The target is RNA pyrophosphohydrolase from a Gammaproteobacteria bacterium; the sequence shown may be one domain of it.

Target sequence: MSRSFQNRGINTNLTSLSYRPAIGIVVVNARDQVLIGRRNDMVDQWQFPQGGIDPDESPSGAALRELTEETGICQGSVEILGFTQQYIKYDYPSSVIQELNVKKTWRYAGQQLQFFLLRYHGSDESIDVQNVPNPEFDAWKWVDYWEPLRLIVEFKHDLYHRALTELAPYLRLAVNP

Starting binder, a 63-residue minibinder: MEEDEKEYSDEELERLADIIVHLEFVIEEASSKSNSEEQQEKLKKLEEKYDAVRKRFDEALEQ

Co-folded model of the target and the binder:
């Protein structure tokens, strides 16, 4: 009596959730300082720009699109220095996942992010987080490369630590003039 | 006309979920460290924001 035929579909249906693919953006200036924005939908919370990857969009295409959408930076003003080789995951709370699963179109357990390191060649005056179609930030600033680890909410600390650690060698390998 | 009271989208649900995740952790962190009037005021503002976002999220799910 065989038992193998009954468990493939059931296990996949009951427990298989994916992670929403997204990108994070580490913009560095000529002094290797990084851009962070203050969330306009939270209280005093600073983070890197981030956003989802559209269907059929490459991660690098998403990074360049989200950069412009969130900061007003033209894609021609940056160059990609590097990116994390794997997605880095974080989970939604289980109560949120259960409620979202009631709506049939929601299949995500959390998010998974690939981070891109972008060298910015433009002026600070060309950065405008407010004059964009759907502003996410109400302020922005340059900080030292590692400073976001002190500013980010604790549950994202491991995410940021892994991303910045993996990206840091690209600054030493950069061929910038 | 009461149809305009219903606002939802999958993108809005995703945004609200992200905010809820952030606020739950920030509030937990602030609660474990709060012992001044300034920190208590900041905690109160975070909790008010959480309640508003949670209410909107729950309303979107019930549509």

Every structure and every binding effect described here is inferred by computation; none has been observed in an experiment.

### Tyrosine 8 to phenylalanine

Is the mutant with tyrosine 8 changed to phenylalanine worth synthesizing if tighter binding is the goal? Probably not; its predicted binding looks unchanged, so the starting design remains the template, the best design so far. Residue 8 lies in a loop near the start of the binder. The template is not placed on the target with any confidence, so there is no reliable earlier contact to compare. In the mutant, Phe8 only grazes the target's Lys103. The change removes a hydroxyl and keeps the ring, and so slight a contact probably adds little.

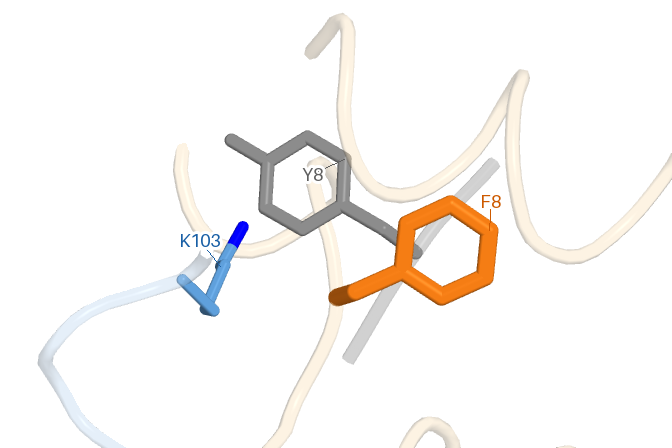
Tyrosine 8 to phenylalanine on the binder, old side chain in gray and new one in orange, with the target's Lys103 in blue. Throughout, dashed lines are the polar contacts of just the one model drawn; the text follows the consensus of the predictions, so the two can differ.

### Aspartate 58 to histidine

Can the mutant with aspartate 58 changed to histidine out-bind the template? No, the prediction is a tie, and the template stays as it is. Residue 58 is in the binder's second helix. Asp58 has no dependable position against the target in the template, while His58 in the mutant forms a hydrogen bond with the target's Glu99. Trading a negative side chain for histidine plausibly suits a negative partner, yet this one polar contact brings no predicted gain.

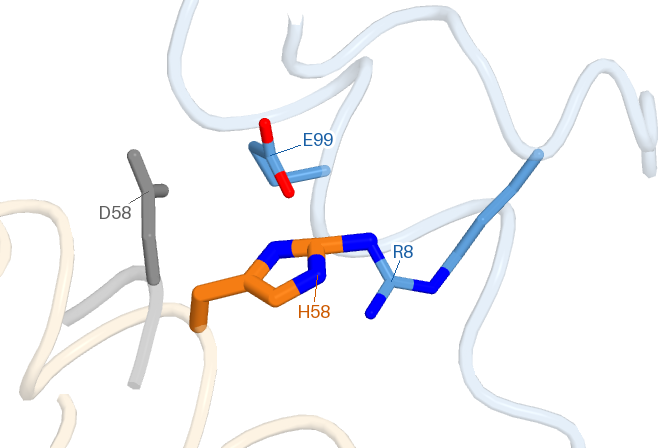
Aspartate 58 to histidine on the binder, with the target's Arg8 and Glu99.

### Phenylalanine 57 to tyrosine

Is binding better after phenylalanine 57 becomes tyrosine, or not? Not better; it is predicted to be unchanged, and the template is kept. Residue 57 is also in the second helix. The change keeps an aromatic ring and adds a polar hydroxyl. Neither the template nor the mutant is placed confidently, so no contact can be trusted before or after, and the result says little about what this position prefers.

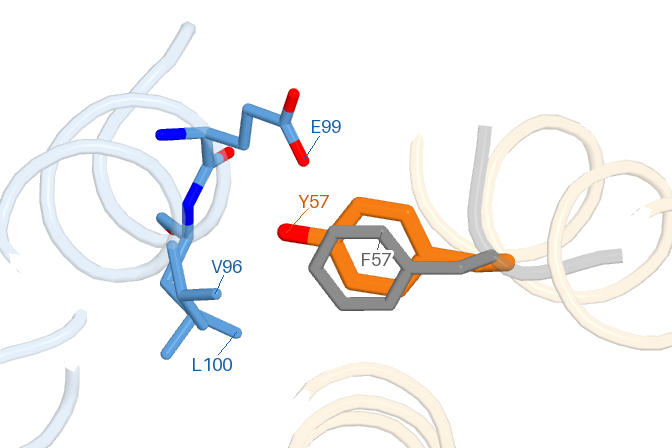
Phenylalanine 57 to tyrosine on the binder, with the target's Val96, Glu99 and Leu100.

### Histidine 22 to phenylalanine

Would the mutant with histidine 22 changed to phenylalanine be worth making in search of a tighter binder? Probably not; predicted binding is about the same, and the template does not change. Residue 22 sits in the binder's first helix. Phenylalanine is more hydrophobic than histidine, but that alone does not yield a trustworthy placement on the target. With no reliable contacts on either side of the comparison, the tie has no structural explanation.

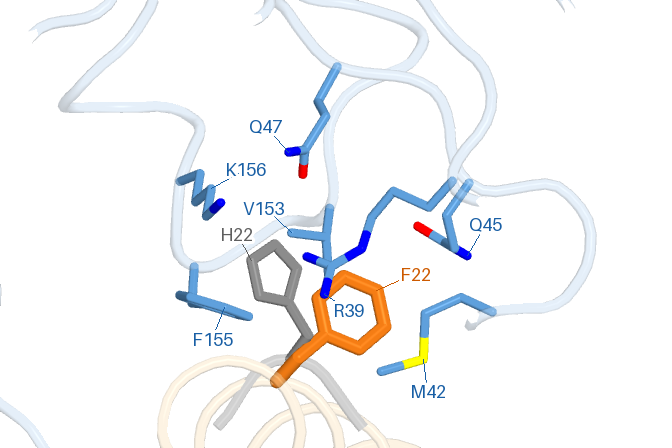
Histidine 22 to phenylalanine on the binder, with the target's Arg39, Met42, Gln45, Gln47, Val153, Phe155 and Lys156.

### Glutamate 14 to tyrosine

Can the mutant with glutamate 14 changed to tyrosine beat the template? No, it is predicted to tie, and the template carries on unaltered. Residue 14 is in the first helix. The change swaps a negative charge for a large aromatic side chain, a substantial difference in chemistry. Still, the binder is not confidently positioned with either residue, so the contacts cannot show whether tyrosine suits this place.

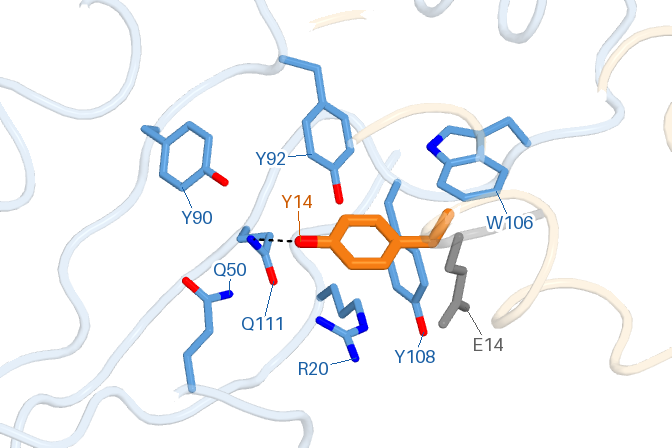
Glutamate 14 to tyrosine on the binder, with the target's Arg20, Gln50, Tyr90, Tyr92, Trp106, Tyr108 and Gln111.

### Alanine 17 to isoleucine

Is binding better after alanine 17 becomes isoleucine, or not? Better, according to the prediction, and the mutant becomes the new template. Residue 17 is in the first helix. Ala17 has no dependable contact with the target, whereas Ile17 rests against the target's Tyr92 and Val96. Isoleucine offers far more hydrophobic surface than alanine, which probably helps it hold to an aromatic ring and an aliphatic side chain.

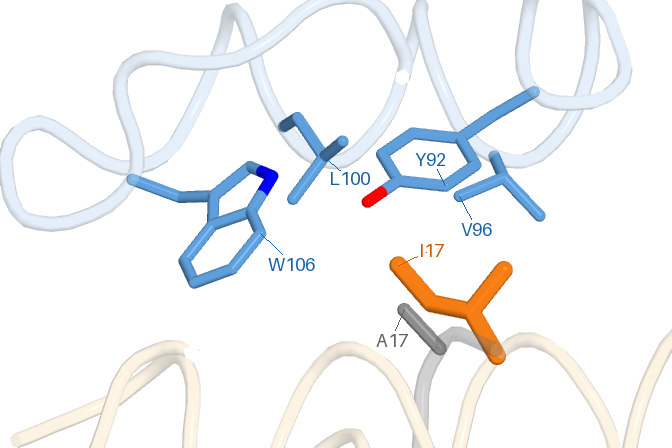
Alanine 17 to isoleucine on the binder, with the target's Tyr92, Val96, Leu100 and Trp106.

### Aspartate 58 to lysine

With Ile17 in place, is the mutant with aspartate 58 changed to lysine worth synthesizing for tighter binding? Probably not; the predicted binding is level with the template, which stays. In this template, Asp58 of the second helix lies close to the target's Glu99, two negative charges near each other. Lysine reverses the binder's charge, which could in principle favor Glu99, but Lys58 keeps no steady contact with the target. The repulsion is gone, but no attraction is seen to replace it.

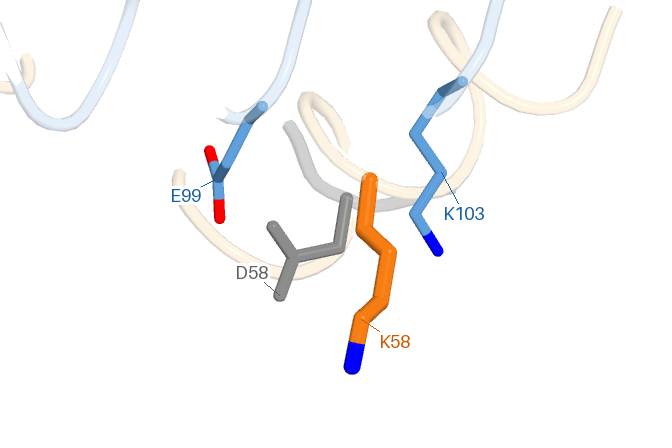
Aspartate 58 to lysine on the binder, with the target's Glu99 and Lys103.

### Phenylalanine 25 to threonine

Can the mutant with phenylalanine 25 changed to threonine out-bind the template? Yes, it is predicted to, and it becomes the new template. Residue 25 is in the first helix. Phe25 lies against the target's Glu154; Thr25 has no steady contact there. Elsewhere, the binder's Arg15 now touches the target's Arg39 and hydrogen-bonds to it through its own backbone, while the side chain of the binder's Arg54 hydrogen-bonds to the backbone of Ser95. A large hydrophobic ring is probably a poor match for a charged glutamate, so losing that contact may cost little.

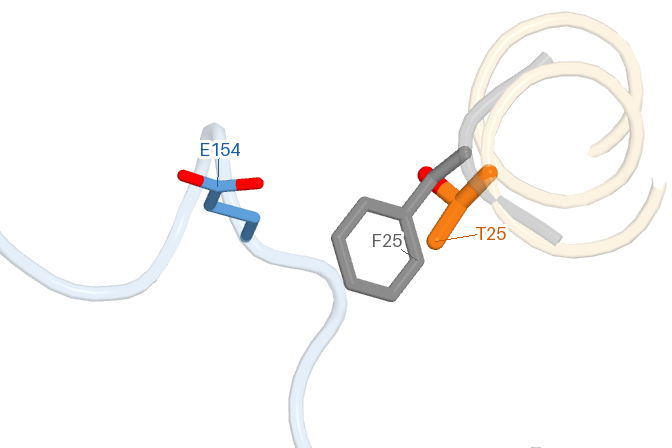
Phenylalanine 25 to threonine on the binder, with the target's Glu154.

### Valine 21 to methionine

Is binding better after valine 21 becomes methionine, or not? It is better, by prediction, and this mutant is the template from here on. Residue 21 is in the first helix. Val21 touches the target's Pro93 and Phe155; Met21 keeps both and adds Tyr90 and Tyr92. Its longer hydrophobic side chain probably lets it cover more of this largely aromatic patch.

Nearby, the binder's His22 gains contact with Phe155, Leu23 with Met42 and Thr25 with Val153. There are losses too: the salt bridge from the binder's Glu11 to Arg20, and the backbone hydrogen bond from Arg15 to Arg39, though the crowding of those two positive charges also eases.

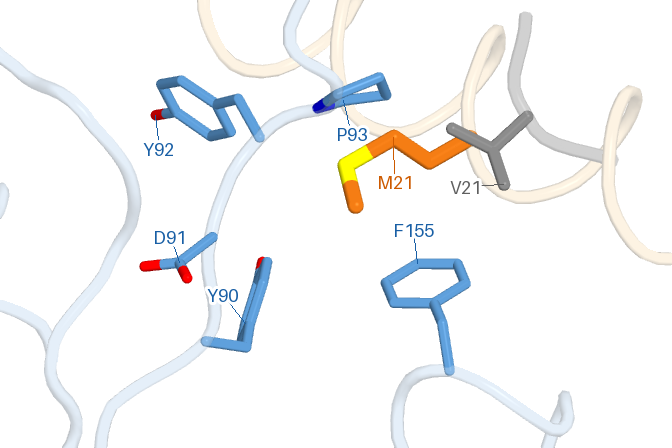
Valine 21 to methionine on the binder, with the target's Tyr90, Asp91, Tyr92, Pro93 and Phe155.

### Histidine 22 to asparagine

Should the mutant with histidine 22 changed to asparagine be made if tighter binding is wanted? Probably not; predicted binding looks unchanged, and the template keeps His22. In the first helix, His22 rests against the target's Met42, Val153 and Phe155, and Asn22 touches the same three residues. That continuity fits a tie. The one listed loss is farther off, where the binder's Phe57 no longer lies against Glu99.

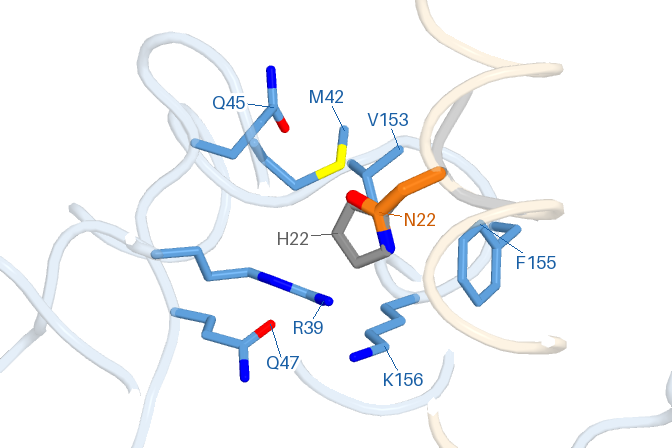
Histidine 22 to asparagine on the binder, with the target's Arg39, Met42, Gln45, Gln47, Val153, Phe155 and Lys156.

### Isoleucine 19 to arginine

Can the mutant with isoleucine 19 changed to arginine do better than the template? No, it is predicted to tie, so Ile19 stays. In the first helix, Ile19 lies against the target's Asp41. Arg19 forms a salt bridge with Asp41 and also reaches Met42, but it brings a positive charge close to the target's Arg39. Meanwhile, the binder's Arg15 loses its own salt bridge with Asp41, and Lys49 loses a hydrogen bond to the Asp41 backbone. The new attraction is probably offset by these losses and the nearby like charge.

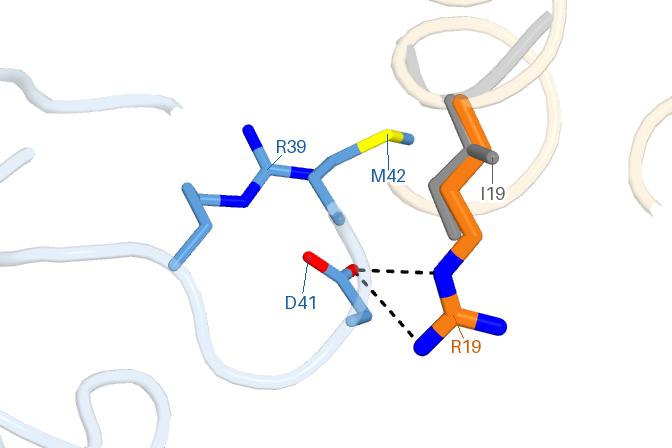
Isoleucine 19 to arginine on the binder, with the target's Arg39, Asp41 and Met42.

### Glutamate 14 to serine

Is binding better after glutamate 14 becomes serine, or not? Not; it is predicted to be worse, and the template keeps Glu14. In the first helix, Glu14 touches the target's Arg20 and Gln111 and hydrogen-bonds to Gln111. Ser14 keeps only the hydrogen bond. Serine is shorter and uncharged, so it probably makes a poorer partner for positive Arg20.

Other binder residues shift as well. Glu11 pairs with Arg20 and Arg15 with Glu136, but Arg15 also nears Arg39, and His22, Leu23 and Thr25 lose contact with Phe155, Met42 and Val153 respectively.

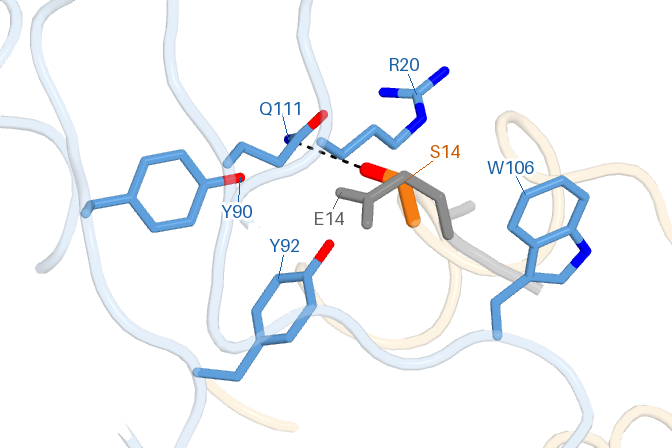
Glutamate 14 to serine on the binder, with the target's Arg20, Tyr90, Tyr92, Trp106 and Gln111.

### Glutamate 11 to leucine

Is the mutant with glutamate 11 changed to leucine a good candidate for synthesis if tighter binding is the aim? Probably not; it is predicted to bind about as well as the template, which remains. Residue 11, in the first helix, makes only slight contact with the target's Arg20 as either glutamate or leucine, so a small effect is unsurprising.

Around it, the binder's Asp10 gains a salt bridge with Lys104, Leu13 touches Lys104 and Glu14 touches Trp106, while Glu14 loses both its contact and its hydrogen bond with Gln111.

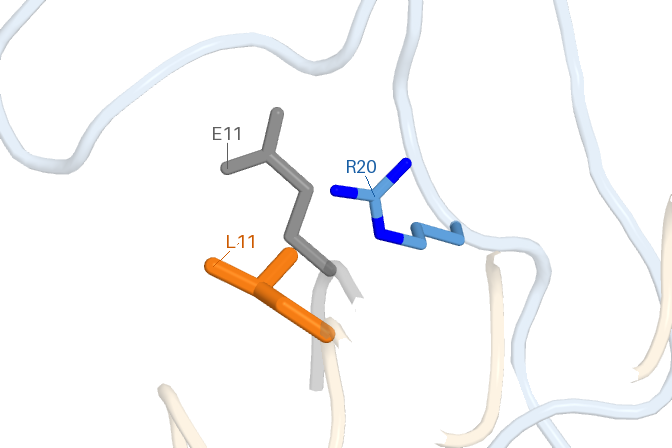
Glutamate 11 to leucine on the binder, with the target's Arg20.

### Leucine 23 to glutamine with glutamine 63 to leucine

Can the mutant carrying both leucine 23 to glutamine and glutamine 63 to leucine out-bind the template? No, it is predicted to fall short, and neither change is kept. In the first helix, Leu23 rests against the target's Met42; Gln23 has no steady contact. At the binder's last residue, in a loop, Gln63 brushes Lys103, and Leu63 brushes Val102 and Lys103.

Giving up a hydrophobic contact with Met42 may hurt, but the changes come together, so the blame cannot be assigned. The binder's Lys49 also loses its hydrogen bond to the Asp41 backbone, though Ile19 gains contact with Met42.

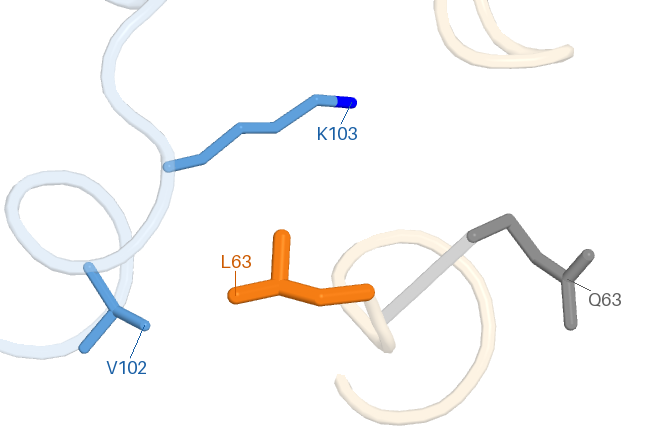
Glutamine 63 to leucine on the binder, with the old binder laid onto the new pose and the target's Val102 and Lys103.

### Isoleucine 17 to alanine

Is binding better after isoleucine 17 goes back to alanine, or not? Not; it is predicted to be far worse, and the template keeps Ile17. In this template, Ile17 touches the target's Tyr92, Val96 and Trp106. Ala17 retains only Tyr92. Its small side chain probably leaves too little hydrophobic surface here. The binder's Ile20 does pick up Val96, and Arg54 gains hydrogen bonds to Ser95, but these do not rescue the prediction.

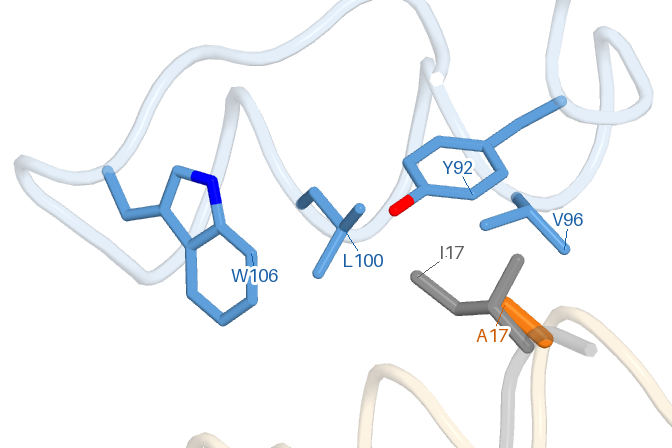
Isoleucine 17 to alanine on the binder, with the target's Tyr92, Val96, Leu100 and Trp106.

### Histidine 22 to serine with aspartate 58 to glycine

Is the mutant with both histidine 22 to serine and aspartate 58 to glycine worth synthesizing for tighter binding? Yes, likely so: it is predicted to be better than the template and replaces it. In the first helix, His22 touches the target's Met42, Val153 and Phe155. Ser22 keeps Met42, gives up the other two and hydrogen-bonds to Arg39. In the second helix, Asp58 sits near the like-charged Glu99, and Gly58 merely brushes it.

Relief of that repulsion may contribute, but the two changes are not separated. The binder's Glu14 also gains a hydrogen bond to Tyr90 and Arg54 one to Ser95, while Ile17 loses Trp106 and Glu11 comes near the like-charged Glu136.

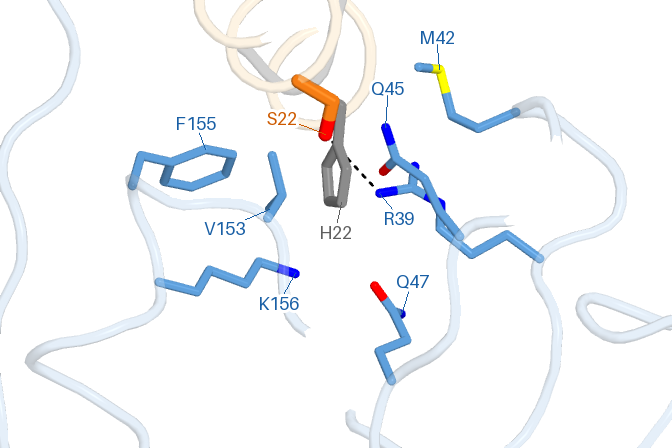
Histidine 22 to serine on the binder, with the target's Arg39, Met42, Gln45, Gln47, Val153, Phe155 and Lys156.

### What this target wants from a binder

The last mutant is the overall best. It carries Ile17, Met21, Ser22, Thr25 and Gly58, is predicted to be far better than the starting design, and has a confidently modelled interface.

Final binder: MEEDEKEYSDEELERLIDIIMSLETVIEEASSKSNSEEQQEKLKKLEEKYDAVRKRFGEALEQ

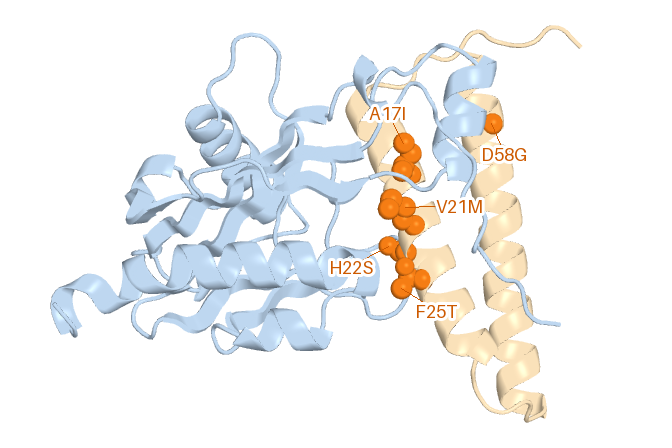
The whole final complex, target in pale blue and binder in pale orange, with the side chains that differ from the start as orange spheres.

The predictions favor a hydrophobic center on the first helix. Position 17 has the clearest lesson: isoleucine helps, and a return to alanine is strongly unfavorable, so this place beside the target's Tyr92 and Val96 needs a bulky aliphatic side chain. Position 21 favors methionine over valine, next to Tyr90, Tyr92, Pro93 and Phe155. Leucine 23, against Met42, looks worth keeping, though its replacement is tested only alongside another change.

Around that center, polar chemistry matters. Position 14 favors glutamate over serine, near Arg20, Tyr90, Tyr92 and Gln111; tyrosine there is tried only before the binder has a reliable placement, so it remains an open question. Position 25 favors threonine over phenylalanine near Glu154. In the final model, the binder's Asp18 pairs with Arg39 and Lys156, Asp51 with Arg3, and Arg54 with Glu99. On the second helix, Phe57 and Leu61 also lie against Glu99 and Leu100. These contacts look useful, but the trials do not establish how much each matters.

Other positions are more tolerant or less settled. Ile19 and arginine tie, as do Glu11 and leucine. Serine 22 and glycine 58 succeed only as a pair, while other single changes at those positions bring no predicted gain.

What to avoid, on these predictions, is shrinking the side chain at 17, trading Glu14 for serine, or keeping a large aromatic ring at 25. Placing like charges together is a sensible thing to avoid too, but removing one is no guarantee: lysine at 58 escapes the repulsion from Glu99 and still only ties.